# Editing an antibody Fv against asparaginyl-tRNA synthetase 1

The binder covers a largely polar surface of asparaginyl-tRNA synthetase 1, made of loops rich in charged residues, the strands beside them and one face of a helix.

Target sequence: MSSEVIRGTAEMVLELYVSDREGNDATGDGTKEKPFKTGLKALMTVGKEPFPTIYVDSQKENERWDVISKSQMKNIKKMWHREQMKNDSREKKEAEDNLRREKNLEEAKKIIIKNDPSLPEPACERI

Starting Fv: VH: EVKLEESGGGLVQPGGSMKLSCVASRFDISDYDMNWVRQSPEKGLEWVAQIKIKKDGYATHYAESVKGRFTISRDDSKSSVYLQMNNLRAEDTGIYYCTGSKFSNWGQGTLVTVSA VL: DIVMTQAAPSVPVTPGESVSISCRSSKSLLTENVYDSLYWFLQRPGQSPQLLIYRGDERYSGVPDRFSGSGSGTAFTLRISRVEAEDVGVYYCMQTYGTPYTFGAGTKLELK

Predicted structure:
């Protein structure tokens, strides 16, 4: 068995619903009754490939839902991959910034301790 | 099979009035915005008006050329859409089609001729 | 208003050949869900318009696979491979990105 869907439960999601007309990315959960508004939100909620089947508003008369087209899915996946790359870059930069802050704080502590052997300065006042 | 039928066209003098009807069969129009589109040799296909569904307050939109003169309406219980046309002009002459928001089904059209 | 331009008013073709029909919009038709609000219709002589392509590149049910749509944003192409006599008529593009919805002037496909 490979990976599970990442939504805080162990249940696998086989299909998600996206509707320009009725969906809401803030309140929707991807079910037929409460669809997402955008395909990007649907893919972000799943978090990794493979993605479940995505249904969108049907173009056919007397049909409500249809499977997302290959073209539209390809484009939404491109947007999803771009968002993953931005997140990875931000996490790397935050880790580098935190390491620099820790290093700078340790050097400041050495200076303060050296100049005032009785009381070191609190580190948190710079936040 | 989905079918849309327009009716009510004919000959009318400039400044006159006319009401077009569109009846749908095997098609629940209550879930679809509905449109009128007209066609003339001079202007080709021209969107005229739209009426949205009940959920959207039956909001209407019009081409600038007909705004204030034409009124689109619907009666979902009769599966019907209407176009009330007032103060008609020669340039309103054409074949008038009814079609849904998906533009996948069109009626055969009804001819409106505005001539002195 | 979004202006739809079909530069070629007519295109002559020999049956069996392939042809492309162009359509341009004055504004991008790409929606936030990354499909284009663009339709292609065929109107055969004496008939109502019939839907061929929606969302720029999706073939409507029952339309032969020799019809295909391509392009995105402001430039779109309808391609007809292996043209048949029944393909004669006027081809229109239309946008529904915003009201007023607007059509191109049409491109008439004629047999040589």
């Amino acid at each position: 068995m490979s990976s599970e869907v990442i939504r805080g439960t162990a249940e696998m999601v086989l299909e998600l619903y996206v509707s320009d007309r009725e969906g809401n990315d803030a309140t929707g959960d991807g079910t037929k009754e409460k669809p997402f508004k955008t395909g990007l939100k649907a893919l972000m909620t799943v978090g990794k490939e493979p993605f479940p089947t995505i249904y969108v508003d049907s173009q056919k008369e007397n049909e409500r839902w249809d499977v997302i087209s290959k073209s539209q899915m390809k484009n939404i996946k491109k947007m999803w991959h771009r968002e993953q790359m931005k997140n990875d870059s931000r996490e790397k930069k935050e880790a580098e910034d935190n390491l620099r802050r820790e290093k700078n704080l340790e050097e400041a502590k050495k200076i303060i301790i050296k100049n005032d052997p009785s009381l070191p300065e609190p580190a948190c006042e710079r936040i | 099979e989905v079918k849309l039928e327009e009716s009510g066209g004919g000959l009318v003098q400039p400044g006159g009035s006319m009401k077009l009807s569109c009846v749908a069969s095997r098609f629940d129009i209550s879930d679809y915005d509905m449109n009128w589109v007209r066609q003339s040799p001079e202007k080709g296909l021209e969107w005229v008006a739209q009426i949205k569904i009940k959920k959207d307050g039956y909001a209407t939109h019009y081409a600038e050329s007909v705004k204030g003169r034409f009124t689109i309406s619907r009666d979902d219980s009769k599966s019907s859409v209407y176009l009330q046309m007032n103060n008609l002009r020669a340039e309103d002459t054409g074949i008038y089609y009814c079609t849904g928001s998906k533009f996948s089904n069109w009626g055969q059209g009804t001819l409106v001729t505005v001539s002195a | 208003d979004i202006v739809m331009t079909q530069a070629a008013p007519s295109v002559p073709v020999t049956p069996g050949e392939s042809v492309s029909i162009s359509c341009r919009s004055s504004k991008s038709l790409l929606t936030e869900n990354v499909y284009d609000s663009l339709y292609w219709f065929l109107q055969r002589p004496g008939q109502s318009p019939q839907l061929l392509i929606y969302r720029g590149d999706e073939r409507y049910s029952g339309v032969p696979d020799r019809f295909s749509g391509s392009g995105s944003g402001t430039a779109f192409t309808l391609r007809i491979s292996r043209v048949e006599a029944e393909d004669v008529g006027v081809y229109y593009c239309m946008q529904t990105y915003g009201t007023p919805y607007t059509f191109g002037a049409g491109t008439k496909l004629e047999l040589k």

All structures and changes in binding here are computed, not measured. Numbering is sequential along each chain. Binder residues are marked HC (heavy chain) or LC (light chain), and unmarked residues belong to the target.

## Mutant 1: HC D28S + HC S104K

HC D28 grazes N62, while HC S104, in CDR-H3, hydrogen-bonds to E61. From what the model says, the pair likely diminishes binding greatly, so the starting design stays. No reliable pose emerges. Lysine complements E61 in charge, but may be too long for this site.

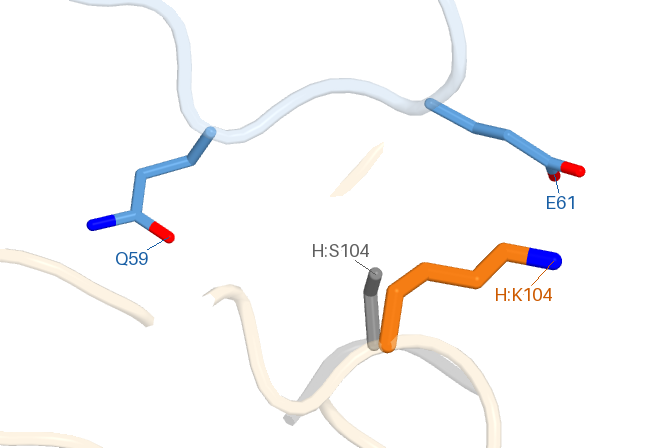
HC S104K near target Q59 and E61, with the old side chain gray, the new one orange and target residues blue. The close-ups each come from a single predicted structure, whose polar contacts are dashed; the text goes by what most predictions agree on, which may be fewer bonds.

## Mutant 2: HC F27K + HC Y32Q + HC S104R

In CDR-H1, HC F27 rests against E61 and HC Y32 skims the K60–E63 loop. HC S104 bonds to E61. These edits are predicted to render the binder far less potent, and are dropped. The mutant cannot be placed with confidence. Losing the aromatic rings or lengthening HC 104 could each be responsible.

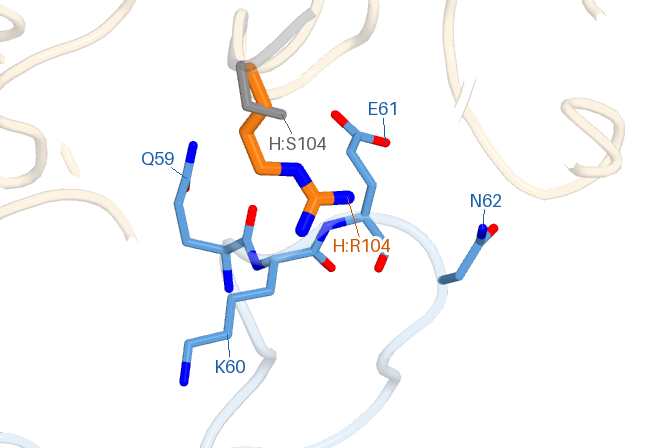
HC S104R, laid onto the earlier design's pose, beside target Q59, K60, E61 and N62.

## Mutant 3: HC R26S + HC K102T + LC N33Q

The HC R26 backbone bonds to N62. HC K102 lies against Q59 and E61 and bonds to the backbone of S58, K60 and E63. LC N33, in CDR-L1, bonds to D20, Q72 and the backbone of K37 and G39. Relative to the start, the edits make a better predicted binder, which becomes the best design so far.

HC S26 keeps the N62 bond. HC T102 trades lysine's bonds to the target backbone for one to E61, and HC S104 switches to Q59. LC Q33 keeps D20 and Q72 but releases K37 and G39. The CDR-H3 rearrangement may outweigh that loss, though this mutant cannot separate the edits.

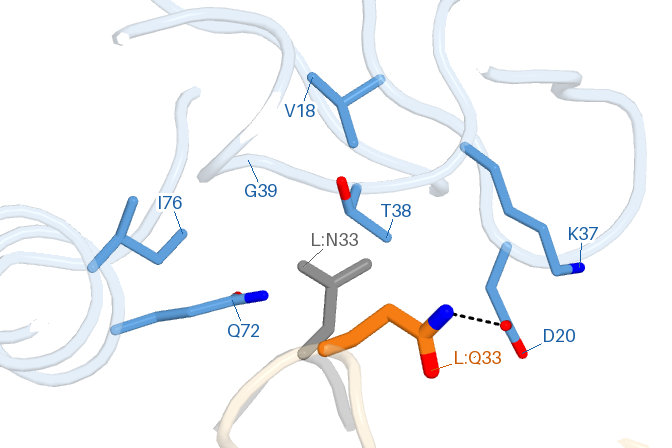
LC N33Q among target D20, K37, T38, G39 and Q72.

## Mutant 4: HC S104Y + LC Q33W + LC V34I

HC S104 bonds to Q59, LC Q33 bonds to D20 and Q72, and LC V34 nestles against helix residues N75, I76 and M79. Note on this trio: predicted affinity weakens sharply, and it is set aside. There is no dependable pose to inspect, but every edit adds bulk at an existing contact, so crowding is plausible.

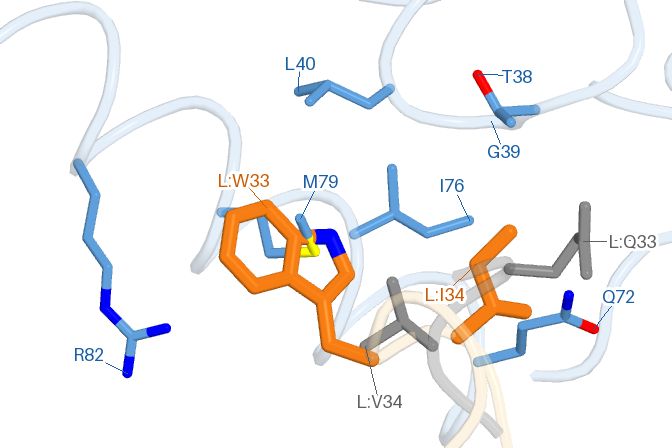
LC Q33W + LC V34I, laid onto the earlier design's pose, near target T38, G39, Q72, I76 and M79.

## Mutant 5: HC D31F + LC Y35V

HC D31 sits near the similarly charged E22, and LC Y35 leans on Q72. According to the model, the pair likely diminishes binding, so mutant 3 stays. HC F31 only brushes R21 and E22, and LC V35 hardly reaches Q72. Losing tyrosine's broad surface may cost more than relieving the repulsion gains.

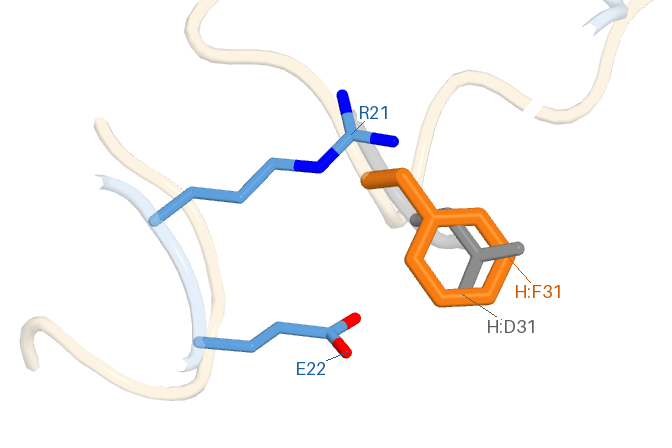
HC D31F beside target R21 and E22.

## Mutant 6: LC E32P + LC Y35F + LC Y60W

LC E32 lightly touches K37 and T38, LC Y35 meets Q72, and LC Y60, in CDR-L2, covers Q59 and K60. The edits are expected to render the binder less potent, and are not kept.

Both new rings retain their partners, while LC P32 settles against T38 and makes a backbone bond with G39. However, HC S104 leaves Q59 for E61, and HC T102 loses its E61 packing. These indirect changes may explain the decline.

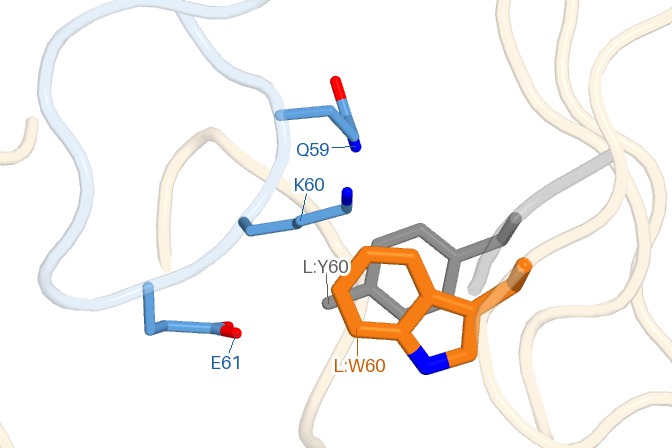
LC Y60W beside target Q59, K60 and E61.

## Mutant 7: LC Q33N

LC Q33 bonds to D20 and, through its backbone, to Q72. Relative to mutant 3, restoring asparagine makes a better predicted binder, now the best design so far.

LC N33 keeps those bonds, regains the K37 and G39 backbone and fits against T38. Next door, LC V34 bonds to N75 again and LC Y35 meets D20. The shorter amide seems to seat the whole loop more closely.

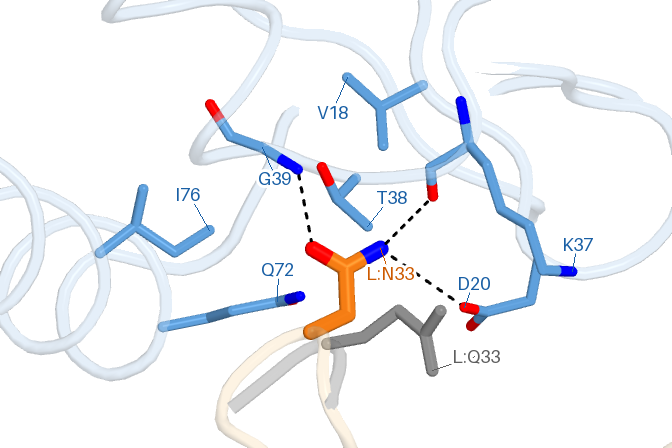
LC Q33N among target D20, K37, T38, G39 and Q72.

## Mutant 8: HC T102K

HC T102 contacts Q59 and E61, bonding to Q59 through its backbone and to E61 through its hydroxyl. From what the model says, lysine likely diminishes binding, so threonine stays.

HC K102 reaches the backbone of S58, K60 and E63, but HC Y32 loses E61 and HC S104 loses the Q59 backbone. Lysine's bonds apparently come at its neighbours' expense in this setting.

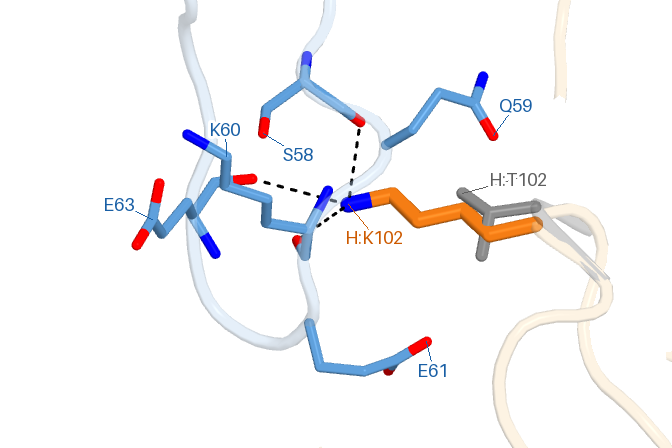
HC T102K beside target S58, Q59, K60, E61 and E63.

## Mutant 9: HC D33Y + HC T102K

HC D33, in CDR-H1, has no stable target partner, while HC T102 holds Q59 and E61. The pair renders the binder far less potent in the prediction, and is dropped.

Lysine behaves much as in mutant 8, and HC Y33 finds no lasting contact. The steeper fall points to an added cost of HC D33Y, which the contacts do not explain.

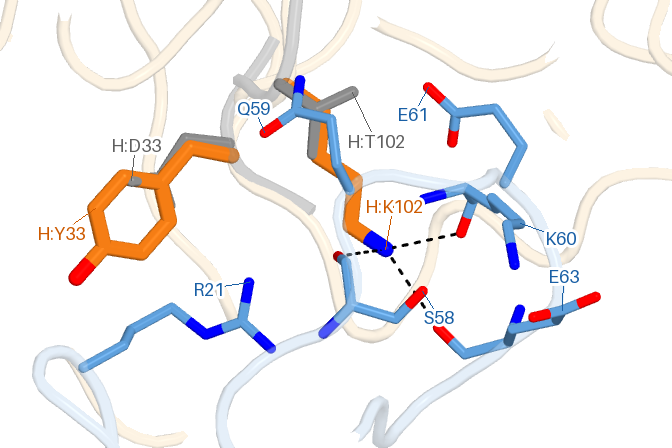
HC D33Y + HC T102K with target R21, S58, Q59, K60, E61 and E63.

## Mutant 10: HC D31N

HC D31 now just grazes R21. Note on this edit: predicted affinity stays about as it is, and mutant 7 remains the best design so far. HC N31 makes the same glancing contact, suggesting that charge matters little at this edge position.

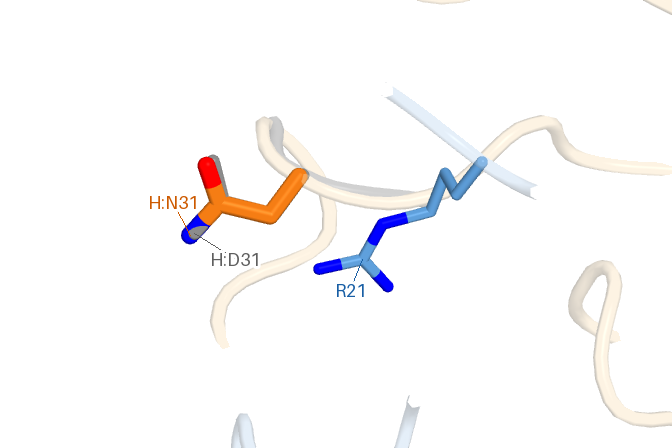
HC D31N beside target R21.

## Mutant 11: HC D33Y + HC D56S + LC T99S

These residues, in CDR-H1, CDR-H2 and CDR-L3 respectively, have no persistent target contact. Relative to the best design so far, the edits make a poorer predicted binder and are discarded.

HC Y33 skims R21, and neither serine engages the target. CDR-H1 gains bonds to N62, while HC Y32 loses its E61 bond and HC S104 loses a bond to Q59. An indirect disturbance of the heavy-chain loops is plausible.

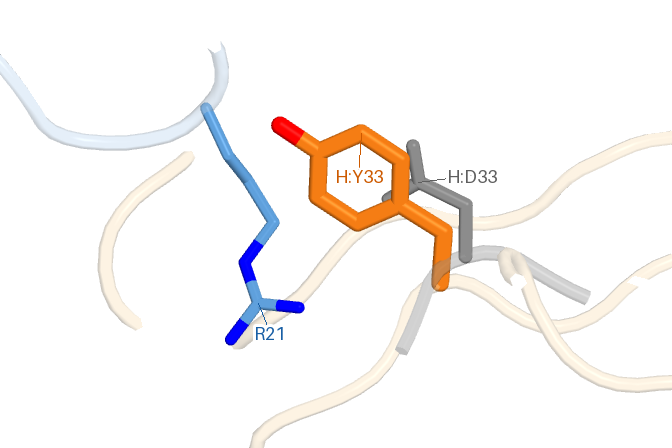
HC D33Y beside target R21.

## Mutant 12: HC S26Y + HC Y32D

The HC S26 backbone bonds to N62, while HC Y32 lies against E61 and bonds to its backbone. Note on this pair: modelled affinity weakens, so neither edit is kept. HC Y26 loses N62, HC D32 puts a negative charge near E61, and HC N105 loses its E61 bond. Replacing a packing ring with a repelling acid probably contributes.

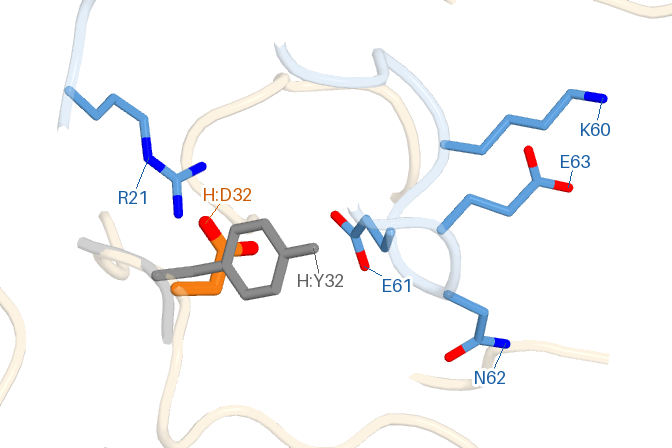
HC Y32D near target R21, K60, E61, N62 and E63.

## Mutant 13: HC T102R

HC T102 touches and bonds to both Q59 and E61. The model says arginine likely diminishes binding greatly, so mutant 7 stays.

HC R102 reaches the same backbone as lysine does in mutant 8, but also approaches the positive R64, and HC S104 loses a bond to Q59. Repulsion and extra bulk may explain the larger penalty.

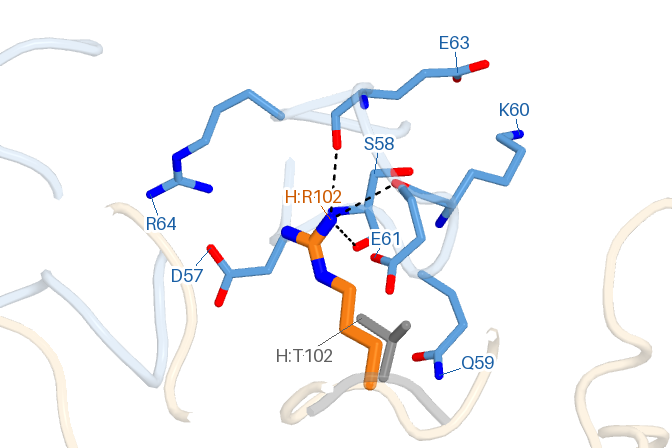
HC T102R near target S58, Q59, K60, E61, E63 and R64.

## Mutant 14: HC T102K + LC Y39Q

HC T102 holds Q59 and E61, while LC Y39, in CDR-L1, scarcely reaches Q59. The pair is predicted to render the binder more potent, and is carried forward.

LC Q39 hydrogen-bonds to Q59, and HC K102 keeps only its backbone bond to that residue. Elsewhere, R21 forms a salt bridge with HC D33 and meets HC I53, though it also nears the positive HC K52. Since HC T102K alone is unfavorable, LC Y39Q makes the difference here, perhaps because a slimmer amide lets both chains settle differently around Q59. Its effect alongside HC T102 is untested.

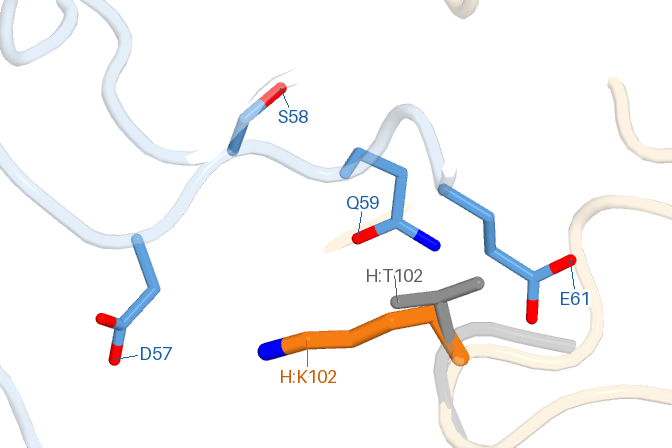
HC T102K beside target D57, S58, Q59 and E61.

## Mutant 15: HC K52W + HC S101K + LC D57L

HC K52 lies near the like charge of R21, the HC S101 backbone bonds to E61, and LC D57 bonds to S71. Relative to the best design so far, the edits make a much poorer predicted binder and are dropped. No trustworthy pose results. Added bulk and the loss of a polar partner for S71 may overwhelm any relief of repulsion.

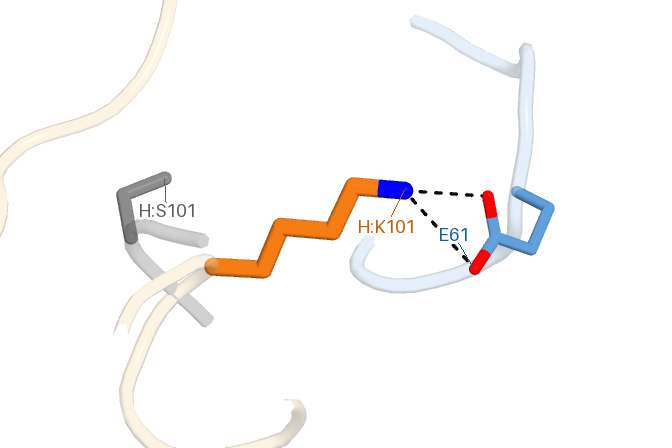
HC S101K beside target E61.

## The resulting design

Mutant 14 is the best overall: VH: EVKLEESGGGLVQPGGSMKLSCVASSFDISDYDMNWVRQSPEKGLEWVAQIKIKKDGYATHYAESVKGRFTISRDDSKSSVYLQMNNLRAEDTGIYYCTGSKFSNWGQGTLVTVSA VL: DIVMTQAAPSVPVTPGESVSISCRSSKSLLTENVYDSLQWFLQRPGQSPQLLIYRGDERYSGVPDRFSGSGSGTAFTLRISRVEAEDVGVYYCMQTYGTPYTFGAGTKLELK

It differs from the start only by HC R26S + LC Y39Q, yet is predicted to bind far better. Confidence in its modelled interface is moderate, and the contribution of HC R26S alone remains unclear.

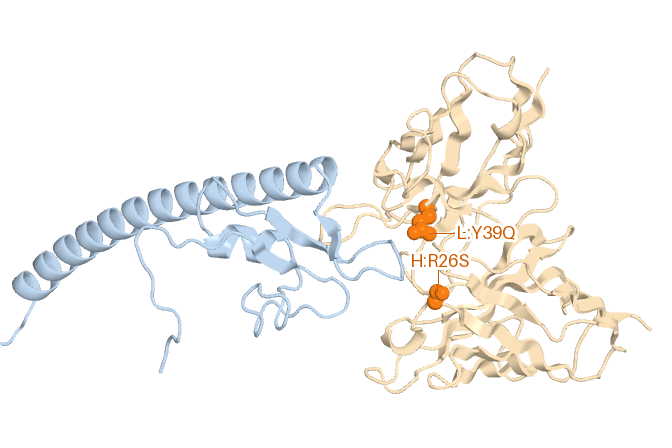
The whole final complex, with the target pale blue, the binder pale orange and side chains that differ from the start as orange spheres.

## What this target wants from a binder

The predictions favor compact polar partners for Q59 and E61, surrounded by packing side chains. Q59 takes hydrogen bonds from LC Q39, HC S104 and the HC 102 backbone, with LC L51, LC Y54 and LC Y60 around it. E61 bonds to HC N105 and the HC S101 backbone, flanked by the rings of HC F27 and HC Y32. At HC 102, threonine is preferred alongside LC Y39, while lysine is accommodated alongside LC Q39.

Between D20 and the helix, they favor a short amide at LC 33, with valine retained at LC 34 and tyrosine at LC 35. Acidic LC D57 and LC E58 accept bonds from S71 and S69. HC D33 and HC D56 pair with R21, and HC K55 with E22.

The predictions argue against arginine at HC 102, glutamine at LC 33 and tyrosine at HC 33. On the weaker evidence of combined edits, they also discourage large side chains at HC 104, extra bulk at LC 33 and LC 34, and an acid facing E61.